Researcher: The surface this minibinder covers is mostly helical, a stretch of aromatic and aliphatic side chains bordered by charged ones. It belongs to a DUF4325 domain-containing protein from Nostocales.

Target: MNRFIFPTAQSENTVTVCITDVLGDKFCVVCEDGKRVYEHIAAVFNAGKRVRLSFKNGEDITSAFLAEAFFRLYANYPEELVDTSLSIADVNSDDAADIECIIQDVKDFLKNPQRFRDAIVAVMGEDSL

Starting binder: SLEEREAALLRMRGDFEELLAGAQGRIEENGPSPADVMDARFLTFAIHKVNLMRDQTREAIAS

Modeller: The binder meets that surface with two helices. All the structures and outcomes here are computed predictions, untested by experiment.

Researcher: The first round is Asp15→Lys/Phe45→Val. Asp15, in binder helix 1, touches target Val123; Phe45, in helix 2, touches target Ala67, Asp105, Val106 and Phe109. Would the pair tighten or loosen the grip?

Modeller: Tighten it greatly, the predictions say, so this becomes the working design. Lys15 hydrogen-bonds to the backbone of target Val123 and reaches Met124. Val45 trades target Ala67 for Phe71, and binder Asp39 gains a salt bridge to target Arg115. A smaller residue may seat helix 2 better, but neither change can be credited alone.

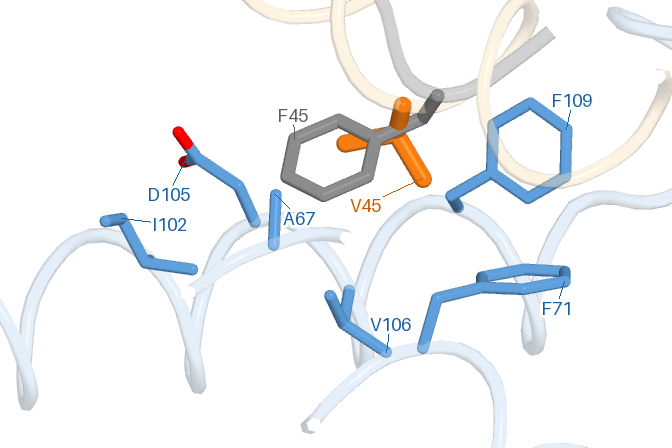
Phe45→Val, old side chain gray and new orange, with target residues including Phe71, Val106 and Phe109 in blue. These views use one predicted model apiece and draw its polar contacts as dashes; some don't hold up in repeat predictions, and the text doesn't count them.

Researcher: Val50, in binder helix 2, rests against target Phe116. Does Val50→Met raise, lower or preserve binding?

Modeller: It lowers predicted binding sharply, so valine stays. The variant cannot be placed reliably on the target; perhaps methionine is too long for the space.

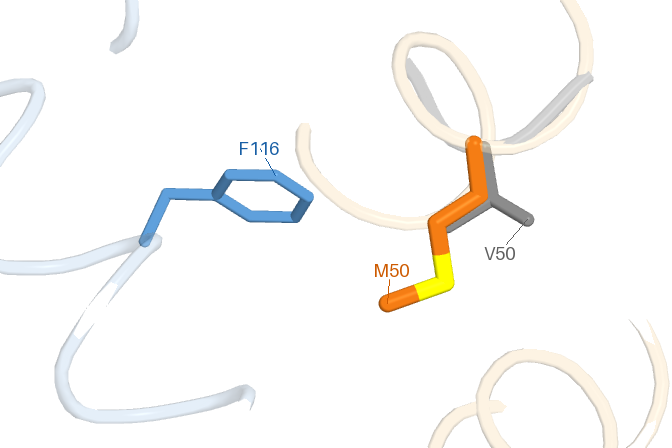
Val50→Met laid onto the earlier pose, beside target Phe116.

Researcher: Further along, binder Asp55 forms salt bridges with target Lys35 and Arg72. Does Asp55→Phe favour or disfavour binding?

Modeller: It strongly disfavours binding in the model. The ring lies against target Cys31, Glu32 and Lys35, the binder shifts, and other helix 2 contacts disappear. The lost salt bridges probably anchor this end.

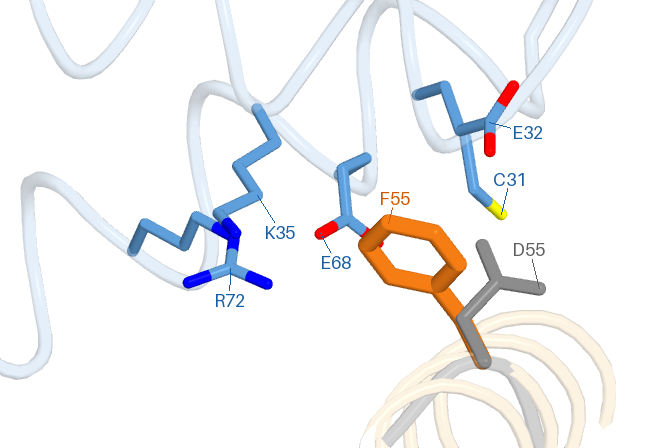
Asp55→Phe near target Cys31, Lys35 and Arg72, with the old binder laid onto the new pose.

Researcher: Binder Met12 sits against target Ile120, Met124 and Leu129, while binder Met38 only grazes target Arg115. Does Met12→Leu/Met38→Asp reduce affinity?

Modeller: No, predicted affinity increases, and both changes join the working design. Leu12 keeps the same hydrophobic partners, and Asp38 forms a salt bridge with target Arg115. That pairing is a plausible cause, though the leucine may contribute.

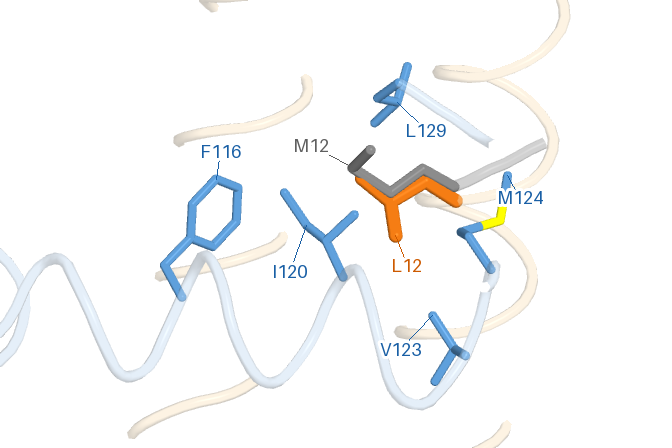
Met12→Leu among target Ile120, Met124 and Leu129.

Researcher: Binder Leu9 touches target Leu129, and binder Lys49 lies among target Phe71, Phe109 and Phe116. Would Leu9→Ile/Lys49→Arg tighten or loosen the grip?

Modeller: Likely neither, as modelled, so the working design stands. Both new residues keep those partners, presumably because each preserves the chemistry: a branched hydrocarbon at 9, a long chain with a positive tip at 49.

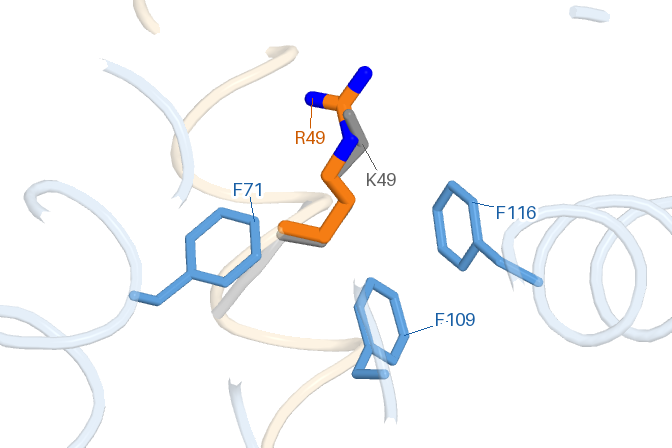
Lys49→Arg among target Phe71, Phe109 and Phe116.

Researcher: Arg5→Lys/Lys49→Tyr alters that same lysine and binder Arg5, which leans on target Leu129. Is binding raised, lowered or preserved?

Modeller: Lowered, by prediction, and the pair is dropped. Lys5 hardly reaches target Leu129, while Tyr49 still meets the phenylalanines. Either the shorter reach at 5 or the rigid ring at 49 could be responsible.

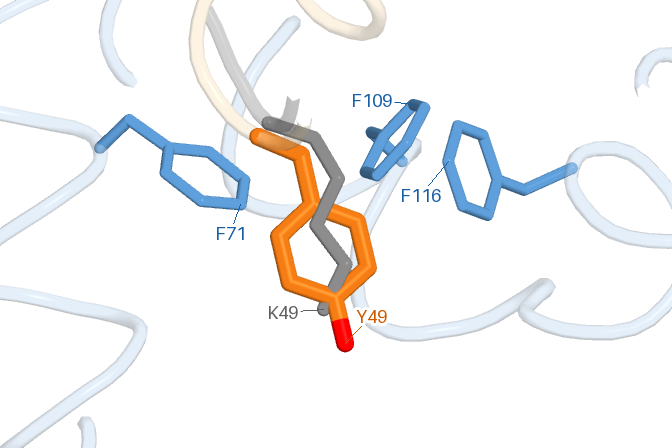
Lys49→Tyr with target Phe71, Phe109 and Phe116.

Researcher: Ala46, midway along binder helix 2, faces target Phe109 and Phe116. Does Ala46→Tyr favour or disfavour binding?

Modeller: It disfavours predicted binding. Tyrosine adds contacts with target Arg115 and Ala119, but binder Asp38 and Asp39 lose their salt bridges, and binder Phe42 leaves target Phe109. The ring seems to gain its contacts at its neighbours' expense.

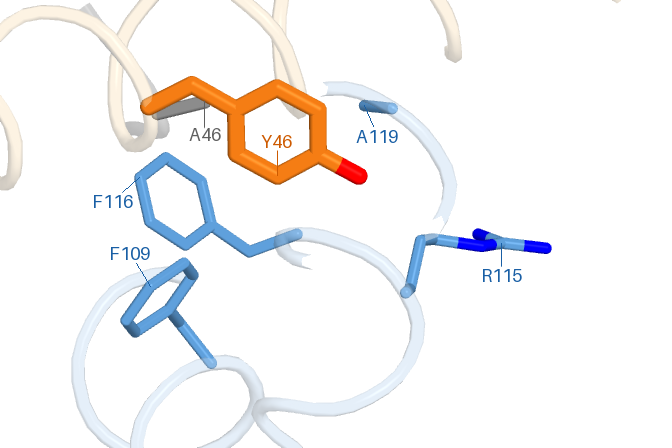
Ala46→Tyr against target Phe109, Arg115, Phe116 and Ala119.

Researcher: In the working design, Asp38 pairs with target Arg115. Does Asp38→Asn reduce affinity?

Modeller: No, computed affinity seems steady, and aspartate stays. Asparagine hydrogen-bonds to the same arginine, suggesting that a polar partner suffices without a full charge.

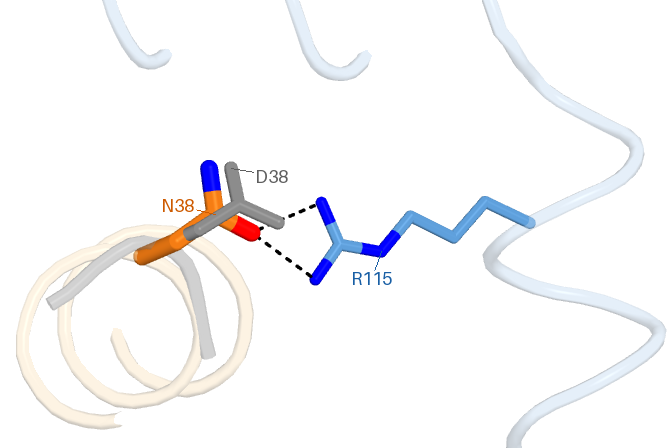
Asp38→Asn beside target Arg115.

Researcher: Binder Phe16 contacts target Phe116, Ala119 and Val123, and binder Lys49 the phenylalanine cluster. Would Phe16→Gly/Lys49→Ile tighten or loosen the grip?

Modeller: Loosen it greatly, in the prediction, leaving no dependable picture of the complex. Glycine removes a large hydrophobic surface and tends to destabilise helices, while isoleucine lacks lysine's reach and charge. Either could matter.

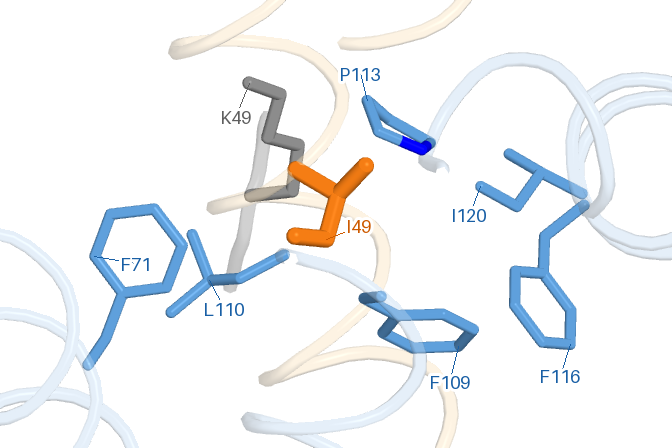
Lys49→Ile with target residues including Phe71, Phe109 and Phe116.

Researcher: Lys49→Met/Leu52→Ile changes that lysine and binder Leu52, which lies against target Phe71 and Arg72. Does it raise, lower or preserve binding?

Modeller: It lowers modelled binding a great deal. Both residues keep their partners, so the contacts don't explain it. The lost charge or isoleucine's branching near the helix backbone may play a part.

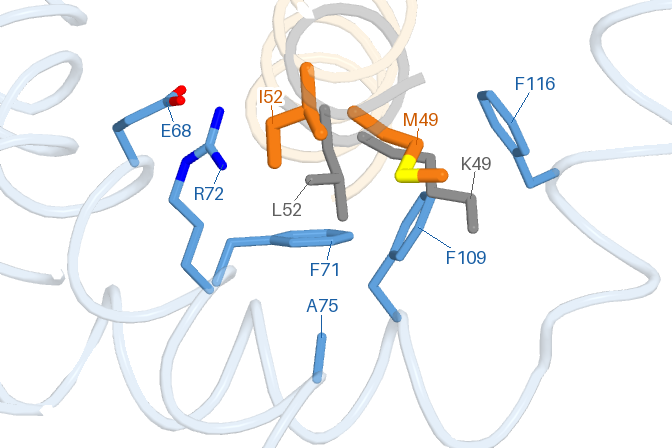
Lys49→Met/Leu52→Ile near target Phe71, Arg72, Phe109 and Phe116.

Researcher: On binder helix 1, Leu9 meets target Leu129, and Phe16 meets target Phe116, Ala119 and Val123. Does Leu9→Tyr/Phe16→Arg favour or disfavour binding?

Modeller: It heavily disfavours predicted binding, and no trustworthy placement emerges. Burying arginine's charge in a hydrophobic patch is probably costly, though the tyrosine may share the blame.

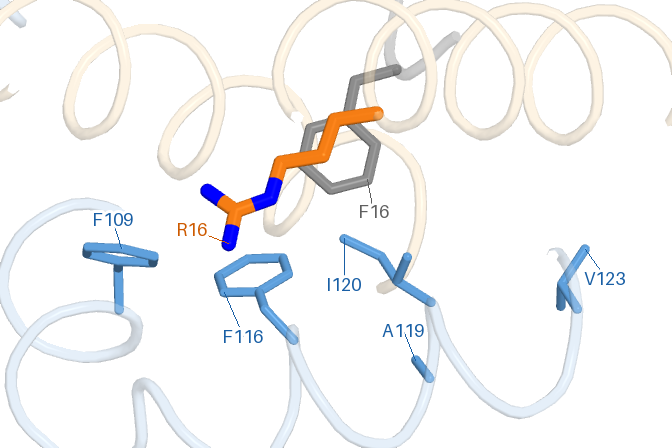
Phe16→Arg with target Phe116, Ala119 and Val123.

Researcher: Binder Ala8 just brushes target Met124 and Leu129, while binder Met53 rests on target Phe116. Does Ala8→Ile/Met53→Gly reduce affinity?

Modeller: Yes, predicted affinity falls steeply. Ile8 remains peripheral, Gly53 makes no lasting contact, and binder Leu9 loses target Leu129. Uncovering target Phe116 and putting glycine in a helix are plausible costs, though neither change is isolated.

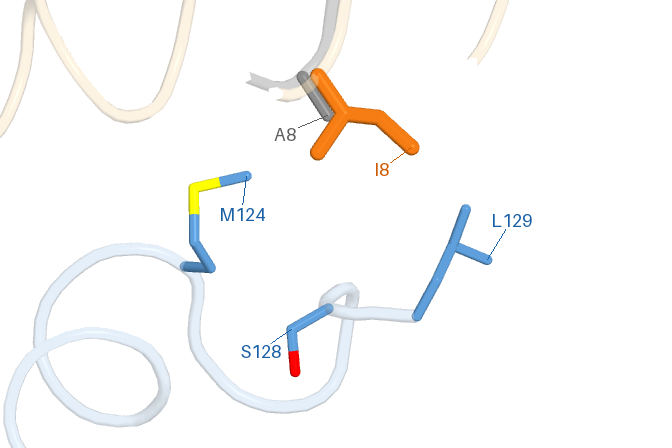
Ala8→Ile near target Met124, Ser128 and Leu129.

Researcher: Leu9→Tyr/Asp38→Leu replaces the leucine touching target Leu129 and the aspartate paired with target Arg115. Would it tighten or loosen the grip?

Modeller: Loosen it, according to the model. Tyr9 keeps its partner, but Leu38 only skims the arginine. Losing the polar interaction would fit the other variants at 38, although the tyrosine's effect is unknown.

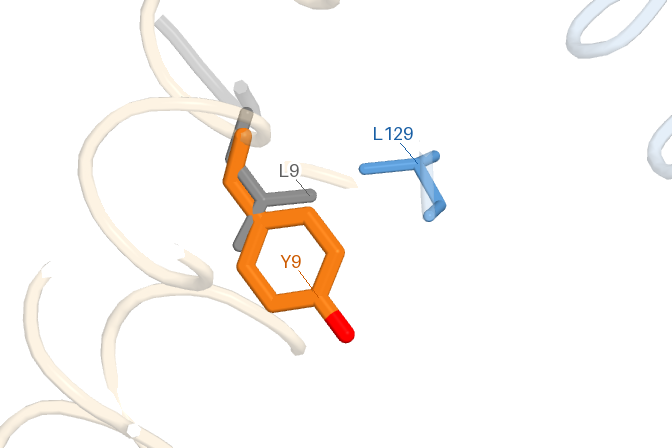
Leu9→Tyr beside target Leu129.

Researcher: Binder Val45 touches target Phe71, Asp105, Val106 and Phe109; its neighbour Ala46 touches target Phe109 and Phe116. Does Val45→Leu/Ala46→Leu raise, lower or preserve binding?

Modeller: It lowers expected binding sharply. Leu45 loses target Phe71, and Leu46 adds target Ala119. The salt bridges to target Arg115 break, and binder Phe16 leaves target Phe116. As with tyrosine at 46, extra bulk seems to prevent close seating.

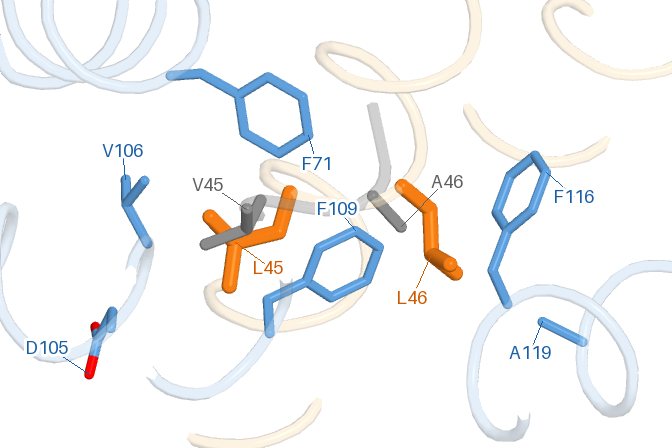
Val45→Leu/Ala46→Leu among target Phe71, Val106, Phe109 and Phe116.

Researcher: Binder Leu12 contacts target Ile120, Met124 and Leu129, and binder Lys15 contacts target Val123 and Met124. Does Leu12→Phe/Lys15→Phe favour or disfavour binding?

Modeller: It strongly disfavours computed binding. The binder shifts: Phe12 loses target Leu129, Phe15 lands on target Asp105 and Phe116, and other helix 1 contacts go. The two rings together may not fit the earlier arrangement.

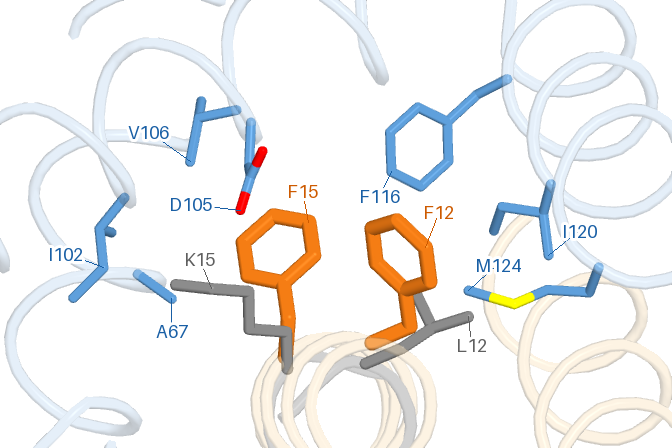
Leu12→Phe/Lys15→Phe near target Asp105, Phe116, Ile120 and Met124, with the old binder laid onto the new pose.

Researcher: His48, in binder helix 2, touches target Ala64, Ala67 and Phe71 and hydrogen-bonds to target Glu68. Does His48→Ala reduce affinity?

Modeller: No, predicted affinity increases, and alanine enters the working design. It still touches target Ala67, Glu68 and Phe71, without the hydrogen bond. Binder Thr44 now reaches target Ser63, although binder Asp39 loses its salt bridge and Val45 leaves target Phe71. A smaller side chain may let the helix settle more comfortably.

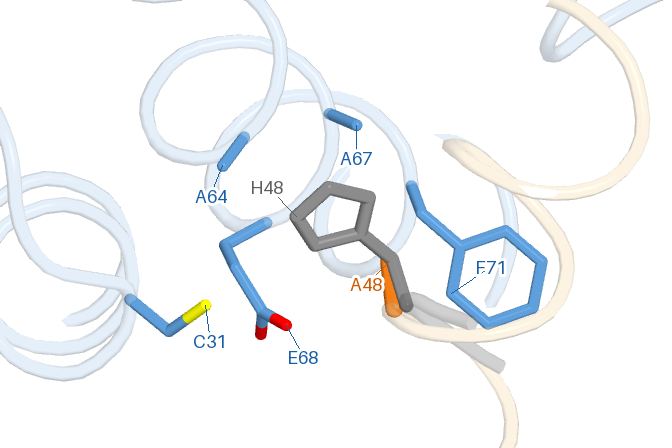
His48→Ala with target Ala64, Ala67, Glu68 and Phe71.

Researcher: Which variant ranks highest overall?

Modeller: The one carrying Met12→Leu/Asp15→Lys/Met38→Asp/Phe45→Val/His48→Ala, predicted to bind far better than the start.

Its sequence: SLEEREAALLRLRGKFEELLAGAQGRIEENGPSPADVDDARFLTVAIAKVNLMRDQTREAIAS

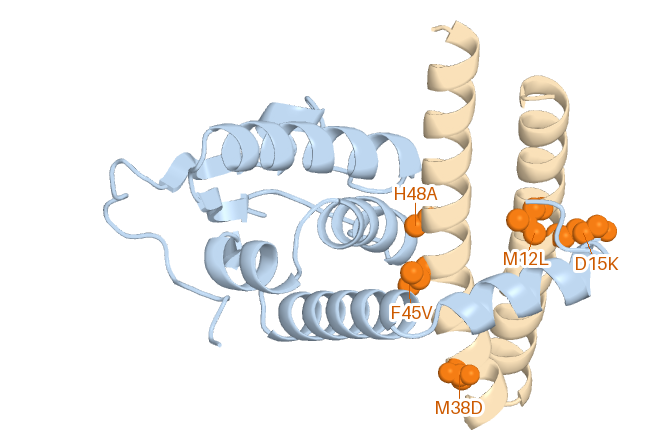
The final complex, target pale blue and binder pale orange, with side chains that differ from the start as orange spheres.

Researcher: What does this target want from a binder?

Modeller: The predictions favour hydrophobic cover over target Phe71, Phe109 and Phe116, supplied by binder Phe16, Phe42, Val45, Ala46, Val50, Leu52, Met53 and the long chain of Lys49, where arginine also seems acceptable. Binder Leu12 and Lys15 extend that cover across target Ile120, Val123 and Met124.

They also favour compact residues along the middle of binder helix 2: alanine at 46 and 48, valine at 50 and probably 45. Around the rim they favour polar partners, with binder Asp55 against target Lys35 and Arg72, and aspartate or asparagine at binder position 38 against target Arg115.

They argue against added bulk at binder positions 46 and 50, or trading the acid at 55 for a ring. Less certainly, since those changes come in pairs, they also argue against removing the hydrophobic side chains at 16 and 53, or placing rings at both 12 and 15.